# Fitting a nanobody to a helical regulator

A surface that mixes aromatic rings, small nonpolar side chains and charged groups poses a chemical problem. A binder must cover the nonpolar parts closely without burying a charge or leaving a polar group unpaired. Here the surface belongs to a post-transcriptional regulator from Erysipelotrichaceae, and the binder is a nanobody, whose framework carries the loops CDR1, CDR2 and CDR3. Every structure and binding effect described here is computed, not measured.

Target sequence: MNQENIVNDKDVRLALTLKTSQLKREQIKNLTYQQVVKTMKEFVWKQKTVRHVHDAINDIMSLQAATVVAYLSYCAIEKGSSMGLDKIEGVMRGDLDE

Starting nanobody: QVQLQESGGGLVQPGGSLRLSCSASGSTLNIFLAGWYRQALGKQRELVANIMTDGPAKYIDSVKGRFTISRDNAKNMVYLQMNSLKPEDTAVYFCNANRYNSRRPGEVYGYWGQGTQVTVSS

Computed backbone of the complex, before any changes:
Amino acid sequence: MNQENIVNDKDVRLALTLKTSQLKREQIKNLTYQQVVKTMKEFVWKQKTVRHVHDAINDIMSLQAATVVAYLSYCAIEKGSSMGLDKIEGVMRGDLDE
Amino acid sequence: QVQLQESGGGLVQPGGSLRLSCSASGSTLNIFLAGWYRQALGKQRELVANIMTDGPAKYIDSVKGRFTISRDNAKNMVYLQMNSLKPEDTAVYFCNANRYNSRRPGEVYGYWGQGTQVTVSS
């Protein structure tokens, strides 16, 4: 699977849009579409090969806020003290610890 | 479950060095992002450094050039080498590890150690 090509698929784009809206509404008020796309391409899909559209959609639908926060915390270090991390409520304190 | 245990903290003079270690143990160790955070007395916990499975390592500006994070994936260890220590580095240092569900990698679980005290005396 070419990660660049899978995000161009119409059904994958819809799943990314819906997941972005869900996570924005529920947990990460300033989350953007591009941040979700980068989380999938640079984080989630580096852990596994995605060969088919249905696999990509399943991965997107199971994406949790903790995963996005983990990726955003990594990105924020690159820019120093980004205000984005300070506004991601709950997750940095381990509210998703089991 | 994953359990994290930090070690290597202590008292050191300004300009000195310490090496922190974090041992991860448990049934599933798909740790893709590990990091060190610190919390000074009366302040919020702040990220210091983190590192993904294959790198690269990233650091906050105040520790760049002085601190080095590394990991040994075979031993499930994460290290923080702290050189040229300053009084403002005094804090409890916490290891953080994030693992993913191998069937659903978008499901991530975060874990924290108990912390190890680093004190840089004036």
């Amino acid at each position: 699977m070419n990660q660049e090509n899978i995000v161009n698929d119409k059904d994958v784009r819809l799943a990314l849009t819906l997941k972005t809206s869900q996570l924005k509404r529920e947990q990460i008020k300033n989350l953007t579409y591009q941040q979700v796309v980068k989380t999938m391409k640079e984080f989630v899909w580096k852990q596994k090969t995605v060969r088919h559209v249905h696999d990509a959609i399943n991965d997107i639908m199971s994406l949790q806020a903790a995963t996005v926060v983990a990726y955003l915390s990594y990105c924020a270090i690159e820019k120093g003290s980004s205000m984005g991390l300070d506004k991601i409520e709950g997750v940095m304190r381990g509210d998703l610890d089991e | 479950q994953v359990q994290l245990q930090e070690s290597g903290g202590g008292l050191v003079q300004p300009g000195g060095s310490l090496r922190l270690s974090c041992s991860a143990s448990g049934s599933t160790l798909n740790i893709f992002l590990a990091g060190w955070y610190r919390q000074a007395l009366g302040k919020q916990r702040e990220l210091v450094a983190n590192i993904m499975t294959d790198g690269p390592a990233k650091y906050i500006d105040s520790v760049k050039g002085r601190f080095t994070i590394s990991r040994d994936n075979a031993k499930n260890m994460v290290y923080l080498q702290m050189n040229s220590l300053k009084p403002e580095d005094t804090a409890v240092y916490f290891c953080n590890a994030n693992r993913y569900n191998s069937r659903r990698p978008g499901e991530v679980y975060g874990y924290w150690g108990q912390g190890t005290q680093v004190t840089v005396s004036s």

Residues are numbered sequentially along each chain, not by an antibody scheme. At the outset, CDR1 meets target Phe43, Ala70 and Tyr74, CDR2 gathers around target Tyr74 and Ile77, and CDR3 reaches target Val44, Gln64 and Thr67. Each step mutates the working design, the best nanobody so far, and is compared with it.

## Step 1: Tryptophan at 32

Tryptophan in place of Phe32, in CDR1, is predicted to be harmless. Phenylalanine rests against target Phe43, and the larger indole keeps that contact while reaching target Ala70 and Tyr71. There appears to be room for a bigger ring but no reward for it, so Phe32 stays.

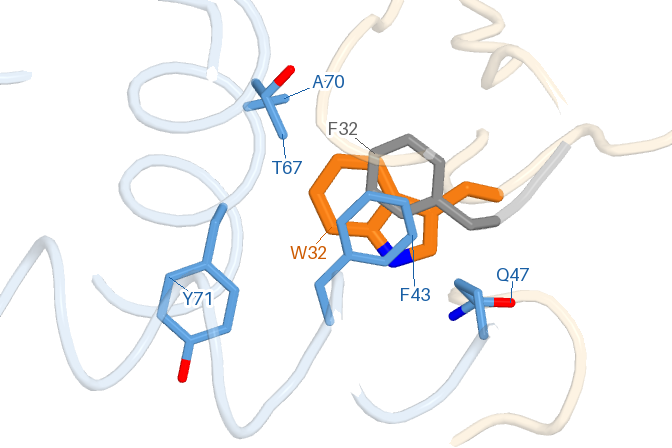
Tryptophan (orange) in place of Phe32 (gray), with target residues including Phe43, Ala70 and Tyr71 (blue). Only one of the repeated predictions is pictured each time, with dashes for its possible hydrogen bonds; some don't hold up in repeat predictions, and the text doesn't count them.

## Step 2: Serine at 32, isoleucine at 52

With serine in place of Phe32 and isoleucine in place of CDR2's Met52, the design ranks worse and is dropped. The original residues lie against target Phe43 and Tyr74, respectively, and the variant cannot be placed reliably. Poorer cover for these rings is a plausible cause.

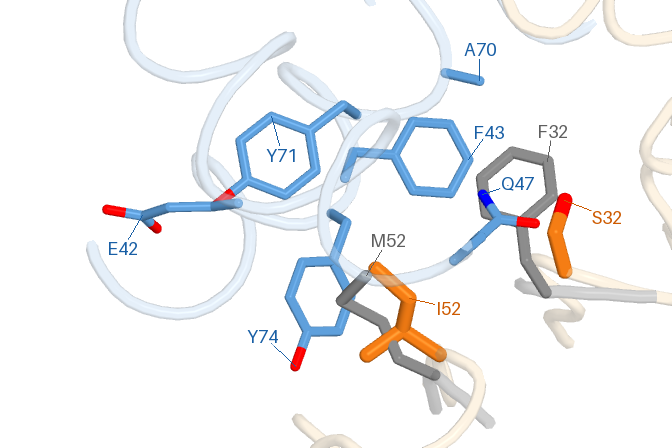
Serine in place of Phe32 and isoleucine in place of Met52, with target Phe43 and Tyr74.

## Step 3: Glutamate at 52, tryptophan at 109

Glutamate in place of Met52 and tryptophan in place of CDR3's Tyr109 give a predicted loss, and neither is kept. Binder Tyr109 has no lasting contact, whereas Met52 touches target Tyr74. A carboxylate may be costly beside that ring, although the variant's position is uncertain.

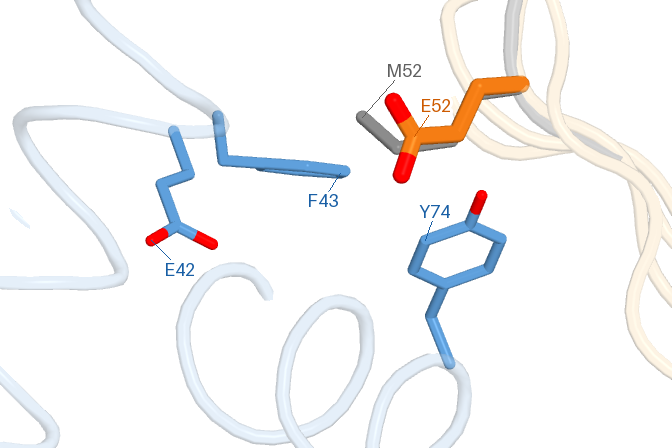
Glutamate in place of Met52, overlaid on the earlier pose, with target Glu42, Phe43 and Tyr74.

## Step 4: Tyrosine at 107, leucine at 108

Tyrosine in place of Glu107 and leucine in place of Val108, both in CDR3, are together predicted to be harmful. The old side chains meet target Gln64 and Thr67, respectively. Larger ones may fit poorly, but no dependable structure confirms this. Both mutations are discarded.

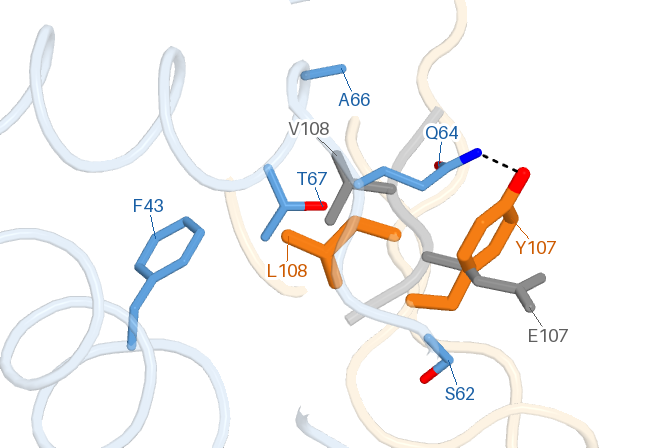
Tyrosine in place of Glu107 and leucine in place of Val108, with target Gln64 and Thr67.

## Step 5: Serine at 53, threonine at 103, tyrosine at 104

This step puts serine in place of Thr53 in CDR2, with threonine in place of Arg103 and tyrosine in place of Arg104 in CDR3. It ranks worse and is set aside. Beforehand, Thr53 has no stable partner, Arg103 grazes target Lys48, and Arg104 rests on target Ser62. The new arrangement is unresolved, leaving the loss unexplained.

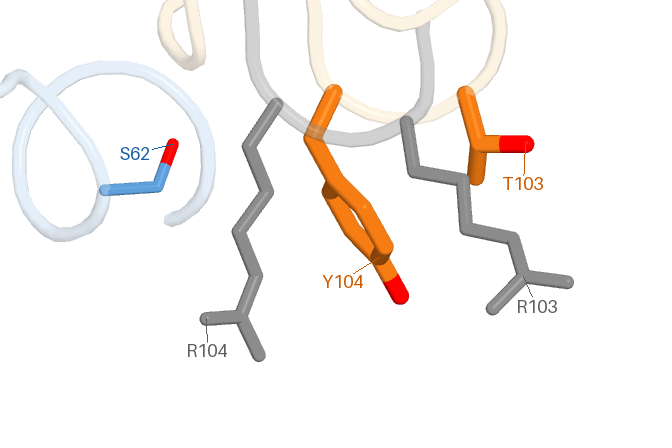
Threonine in place of Arg103 and tyrosine in place of Arg104, with target Ser62.

## Step 6: Arginine at 59, alanine at 106, glutamine at 111

Arginine in place of Tyr59, alanine in place of Gly106 and glutamine in place of Tyr111 leave the ranking about level, and none is kept. CDR2 position 59 still brushes target Ile77, and CDR3 position 111 remains unengaged. At 106, also in CDR3, backbone hydrogen bonds to target Gln64 and Thr67 give way to faint contacts. A new hydrogen bond from binder Lys58 to the backbone of target Tyr74 may compensate.

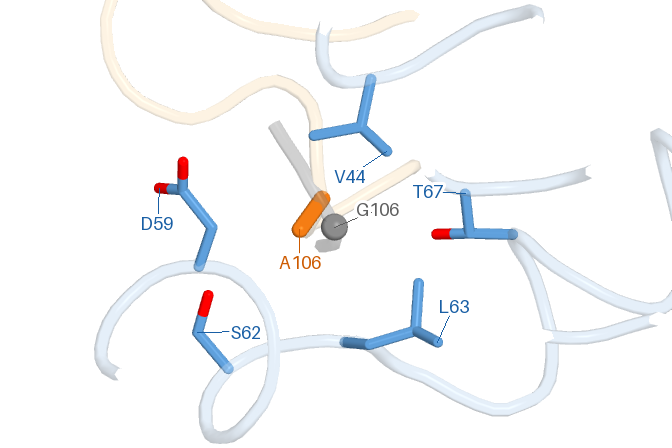
Alanine in place of Gly106, with target Asp59, Ser62 and Leu63.

## Step 7: Leucine at 32, valine at 52

A variant with leucine in place of Phe32 and valine in place of Met52 is predicted to bind more weakly. Whether it still covers target Phe43 and Tyr74 cannot be told. Both replacements are nonpolar, which suggests that shape or reach also matters at one or both positions. The working design stands.

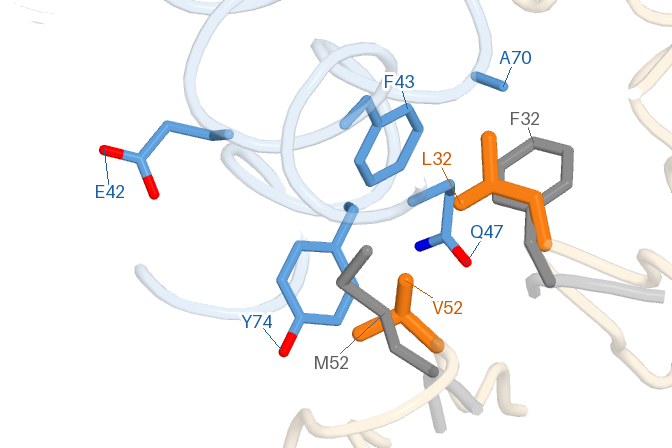
Leucine in place of Phe32 and valine in place of Met52, with target Phe43 and Tyr74.

## Step 8: Methionine at 55, lysine at 100, serine at 106

Methionine in place of Gly55, lysine in place of Tyr100 and serine in place of Gly106 bring a predicted gain, and all three enter the working design. In CDR2, Met55 lies against target Tyr74, which glycine hardly reaches. The nanobody shifts, bringing its framework Ile60 onto target Ile77.

CDR3 meanwhile loses contacts: position 100 leaves target Gln47, Pro105 leaves target Lys48, and position 106 gives up its hydrogen bonds. The added nonpolar packing may outweigh these losses, but no single mutation can be credited.

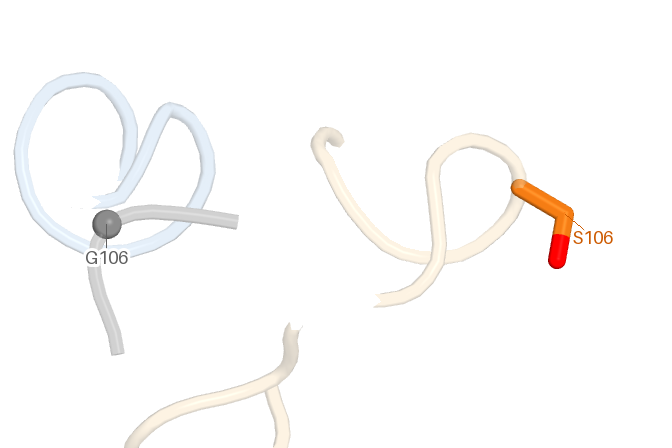
Serine in place of Gly106, with the old binder overlaid on the new pose.

## Step 9: Tyrosine at 52, leucine at 109

Tyrosine in place of Met52 with leucine in place of Tyr109 ranks far worse and is rejected. In the shifted working design, Met52 sits among target Phe43, Ala70, Tyr71 and Tyr74, while Tyr109 touches target Val69. The variant has no trustworthy placement, so disruption of either patch remains possible.

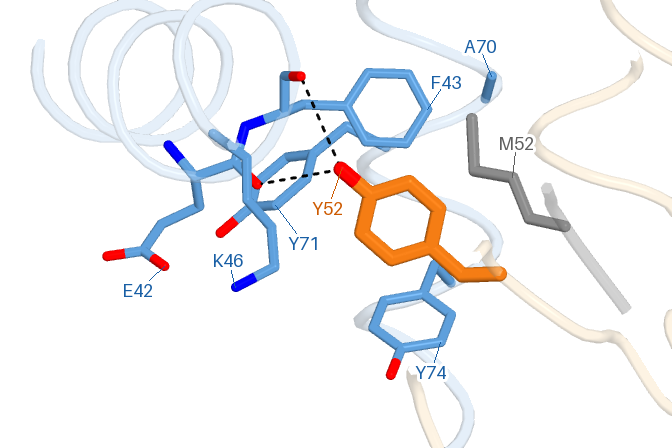
Tyrosine in place of Met52, with target Phe43, Ala70, Tyr71 and Tyr74.

## Step 10: Arginine at 58

Arginine in place of Lys58, in CDR2, is predicted to be neutral. Both residues lie along target Tyr74 and Ile77, and arginine adds a salt bridge to target Glu78 as the pose shifts. Water competes for exposed charges, which may explain why the bridge earns nothing. Lys58 remains.

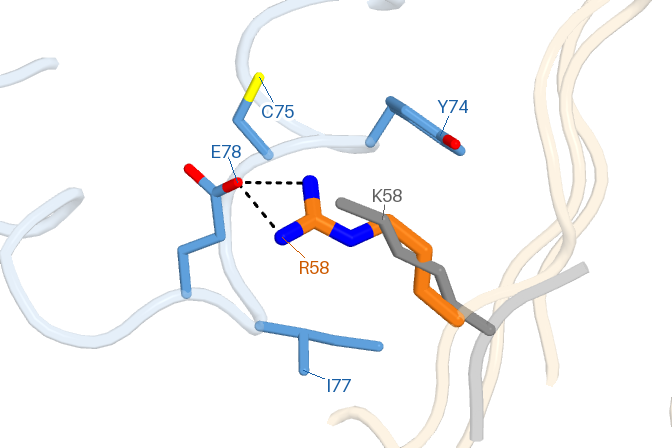
Arginine in place of Lys58, with target Tyr74, Ile77 and Glu78.

## Step 11: Glutamine at 33, leucine at 58

A large predicted loss follows from glutamine in place of CDR1's Leu33 and leucine in place of Lys58. Leu33 normally covers target Ala70 and Tyr74, and Lys58 flanks target Tyr74 and Ile77. The variant cannot be positioned with confidence, but an amide on a nonpolar patch, or a lost positive charge near target Glu78, could be responsible. Neither mutation is retained.

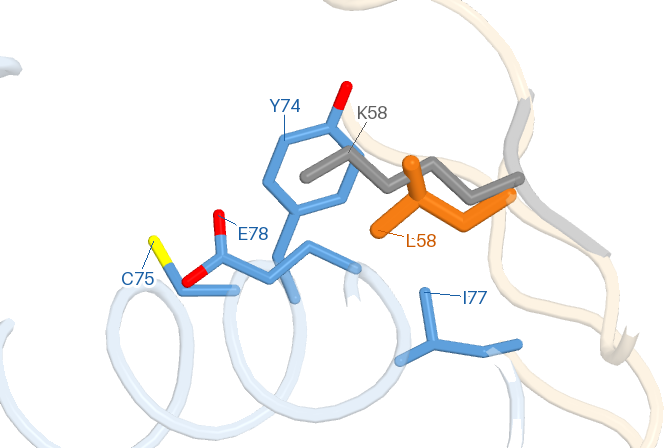
Leucine in place of Lys58, overlaid on the earlier pose, with target Tyr74, Ile77 and Glu78.

## Step 12: Phenylalanine at 52

Phenylalanine in place of Met52 ranks about the same, so methionine stays. The ring keeps methionine's contacts with target Phe43, Ala70, Tyr71 and Tyr74. Aromatic bulk thus seems tolerable, and the loss in step 9 more likely reflects tyrosine's hydroxyl or the accompanying mutation.

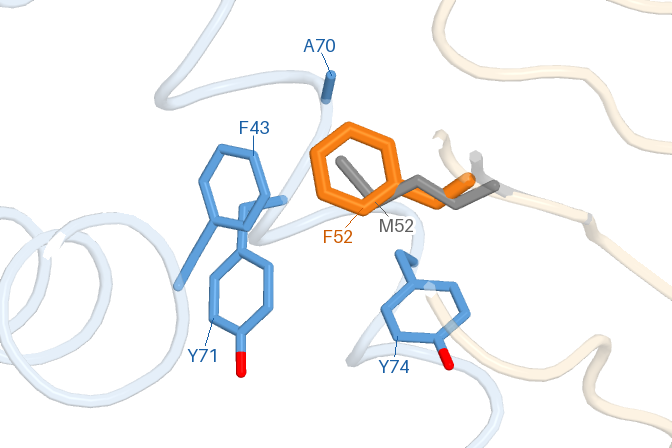
Phenylalanine in place of Met52, with target Phe43, Ala70, Tyr71 and Tyr74.

## Step 13: Isoleucine at 50, tyrosine at 52

With isoleucine in place of Asn50 and tyrosine in place of Met52, both in CDR2, the nanobody is predicted to bind worse. Asn50 touches target Tyr74 and hydrogen-bonds to the backbone of target Ser73, a bond that isoleucine's side chain cannot make. Tyrosine may again suit the neighbouring aromatic cluster poorly, though the new geometry is uncertain. The pair is dropped.

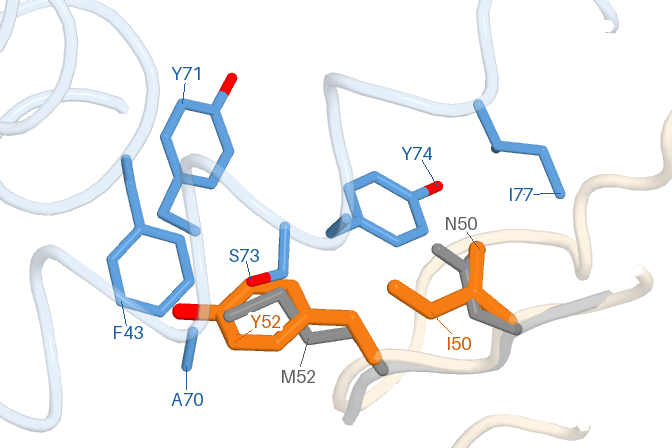
Isoleucine in place of Asn50 and tyrosine in place of Met52, overlaid on the earlier pose, with target Phe43, Ser73 and Tyr74.

## Step 14: Glycine at 55, isoleucine at 108

Glycine in place of Met55, combined with isoleucine in place of Val108, is predicted to be harmful. Although the pose shifts, isoleucine keeps valine's contacts with target Gln27, Ala65 and Val69, whereas glycine nearly loses target Tyr74. The missing side chain at 55 is the likelier cause, but it is not tested alone. The working design is unchanged.

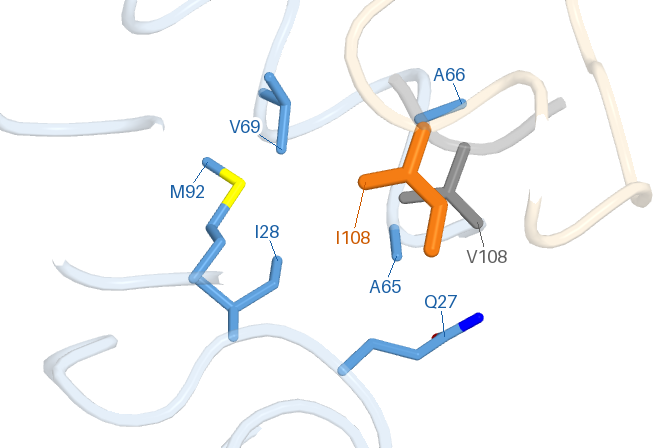
Isoleucine in place of Val108, with target Gln27, Ala65 and Val69.

## Step 15: Leucine at 55, lysine at 59

Leucine in place of Met55 and lysine in place of Tyr59 are predicted to be harmless but are not adopted. Leucine preserves the contact with target Tyr74 and adds target Phe43 and Tyr71, while binder position 59 still only skims target Ile77. Another sizeable nonpolar residue apparently serves at 55.

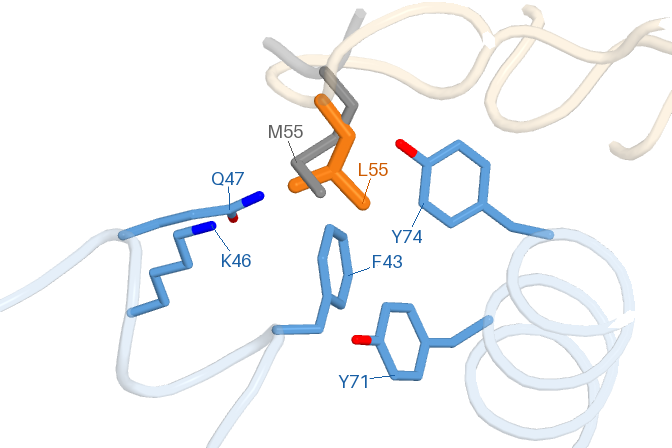
Leucine in place of Met55, with target Phe43, Tyr71 and Tyr74.

## Step 16: Tyrosine at 98, asparagine at 104

Given tyrosine in place of Asn98 and asparagine in place of Arg104, the nanobody ranks better and becomes the working design. Neither old CDR3 residue holds a steady contact at this stage. Tyr98 now covers target Ala70, whose small methyl group leaves room for a ring, and Asn104 lightly touches target Ser62.

Elsewhere, binder Asp54 gains a hydrogen bond to target Gln47, and binder Lys100 gains one to the backbone of target Lys46. The benefit may come from either mutation or both.

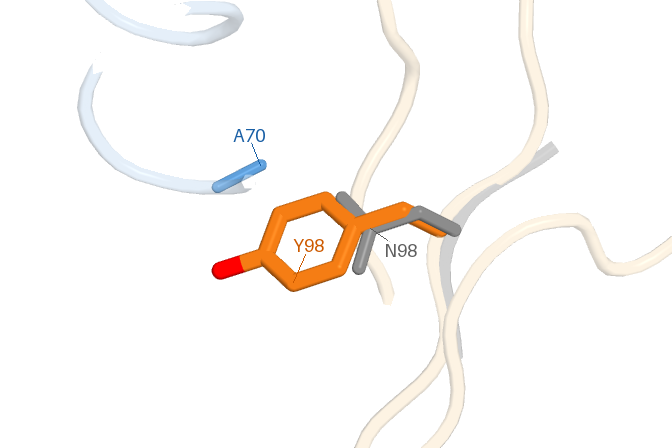
Tyrosine in place of Asn98, with target Ala70 and the old binder overlaid on the new pose.

## Step 17: Arginine at 58, alanine at 106

Predicted binding hardly changes with arginine in place of Lys58 and alanine in place of Ser106, and neither is carried forward. Arginine keeps lysine's packing against target Tyr74 and Ile77. Ser106 by now hydrogen-bonds to the backbone of target Asp59 and, through its own backbone, to target Gln64 and Thr67. Alanine loses the first bond, keeps the others and touches target Val44, so the hydroxyl seems dispensable.

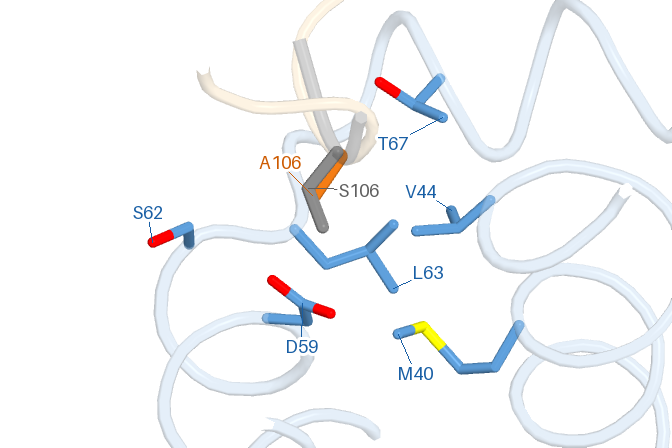
Alanine in place of Ser106, with target Val44, Asp59 and Thr67.

## Step 18: Isoleucine at 105

With isoleucine in place of CDR3's Pro105, the nanobody is predicted to bind more tightly, and the mutation is kept. Proline touches target Val44, while isoleucine also reaches target Lys48, whose hydrocarbon stem can suit an aliphatic partner. Binder Ile60 gains contacts with target Ser81 and Ser82, although binder Pro56, Lys58 and Lys100 lose some of theirs. The gain belongs to this mutation, perhaps through better packing or a freer backbone.

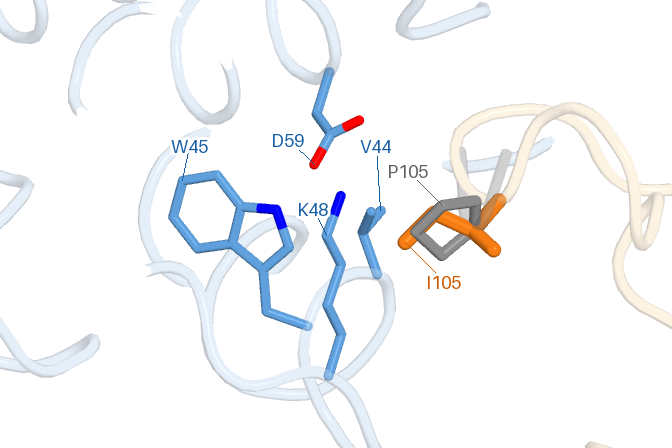
Isoleucine in place of Pro105, with target Val44, Trp45 and Lys48.

## Step 19: Aspartate at 104, tyrosine at 105, methionine at 107

Aspartate in place of Asn104, tyrosine in place of Ile105 and methionine in place of Glu107 together rank far worse and are rejected. Where neutral asparagine grazes target Ser62, aspartate brings a like charge close to target Asp59. Tyrosine only brushes target Val44 and Lys48, which isoleucine covers, and position 107 still meets target Gln64. Repulsion and lost packing are both plausible causes.

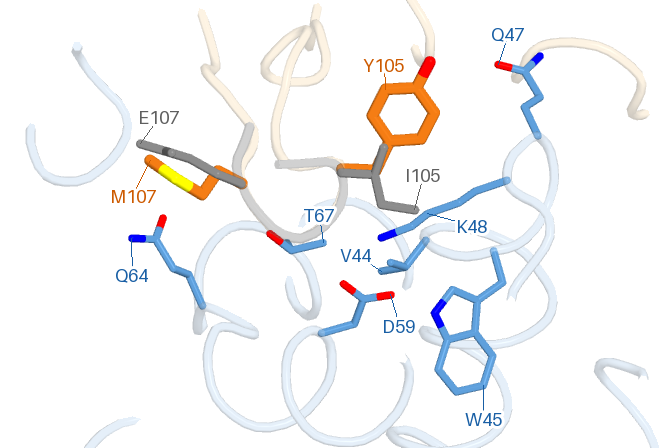
Tyrosine in place of Ile105 and methionine in place of Glu107, with target Val44, Lys48 and Gln64.

## The resulting nanobody

The best design is the one from step 18, carrying Met55, Tyr98, Lys100, Asn104, Ile105 and Ser106. It ranks far better than the start, and its interface is predicted with moderate confidence.

Final sequence: QVQLQESGGGLVQPGGSLRLSCSASGSTLNIFLAGWYRQALGKQRELVANIMTDMPAKYIDSVKGRFTISRDNAKNMVYLQMNSLKPEDTAVYFCNAYRKNSRNISEVYGYWGQGTQVTVSS

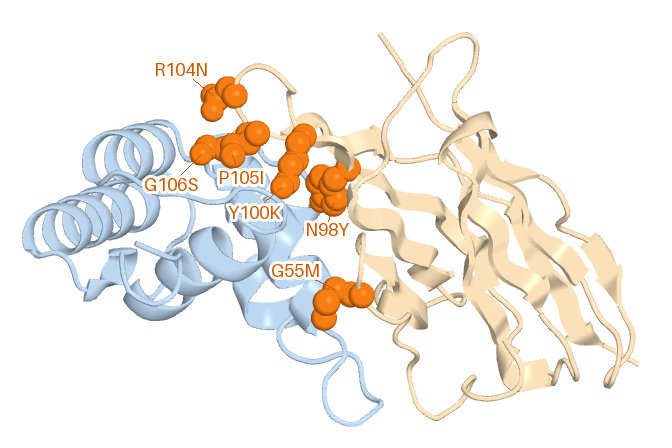
The final complex, with the target pale blue, the binder pale orange and side chains that differ from the start as orange spheres.

## What this target wants from a binder

The predictions favor nonpolar cover for target Phe43, Ala70 and Tyr74, supplied by binder Phe32, Leu33, Met52 and Tyr98. Tryptophan is tolerated at 32 and phenylalanine at 52. Binder position 55, which finally rests on target Lys46, appears to prefer methionine or leucine to glycine. Around target Tyr74 and Ile77, binder Asn50 and a long basic residue at 58 combine packing with hydrogen bonds, supported by framework Leu47 and Ile60.

In CDR3, the predictions favor isoleucine at 105 against target Val44 and Lys48, and accept a small residue at 106 whose backbone bonds to target Gln64 and Thr67. Binder Lys100 bonds to the backbone of target Phe43 and Val44.

The changes to avoid are less certain, because every loss involves several mutations. The likeliest liabilities in the binder are smaller residues at 32, beta-branched or polar ones at 52, a polar group at 33, purely nonpolar side chains at 50 or 58, a bulky ring at 105, and a negative charge at 104 facing target Asp59.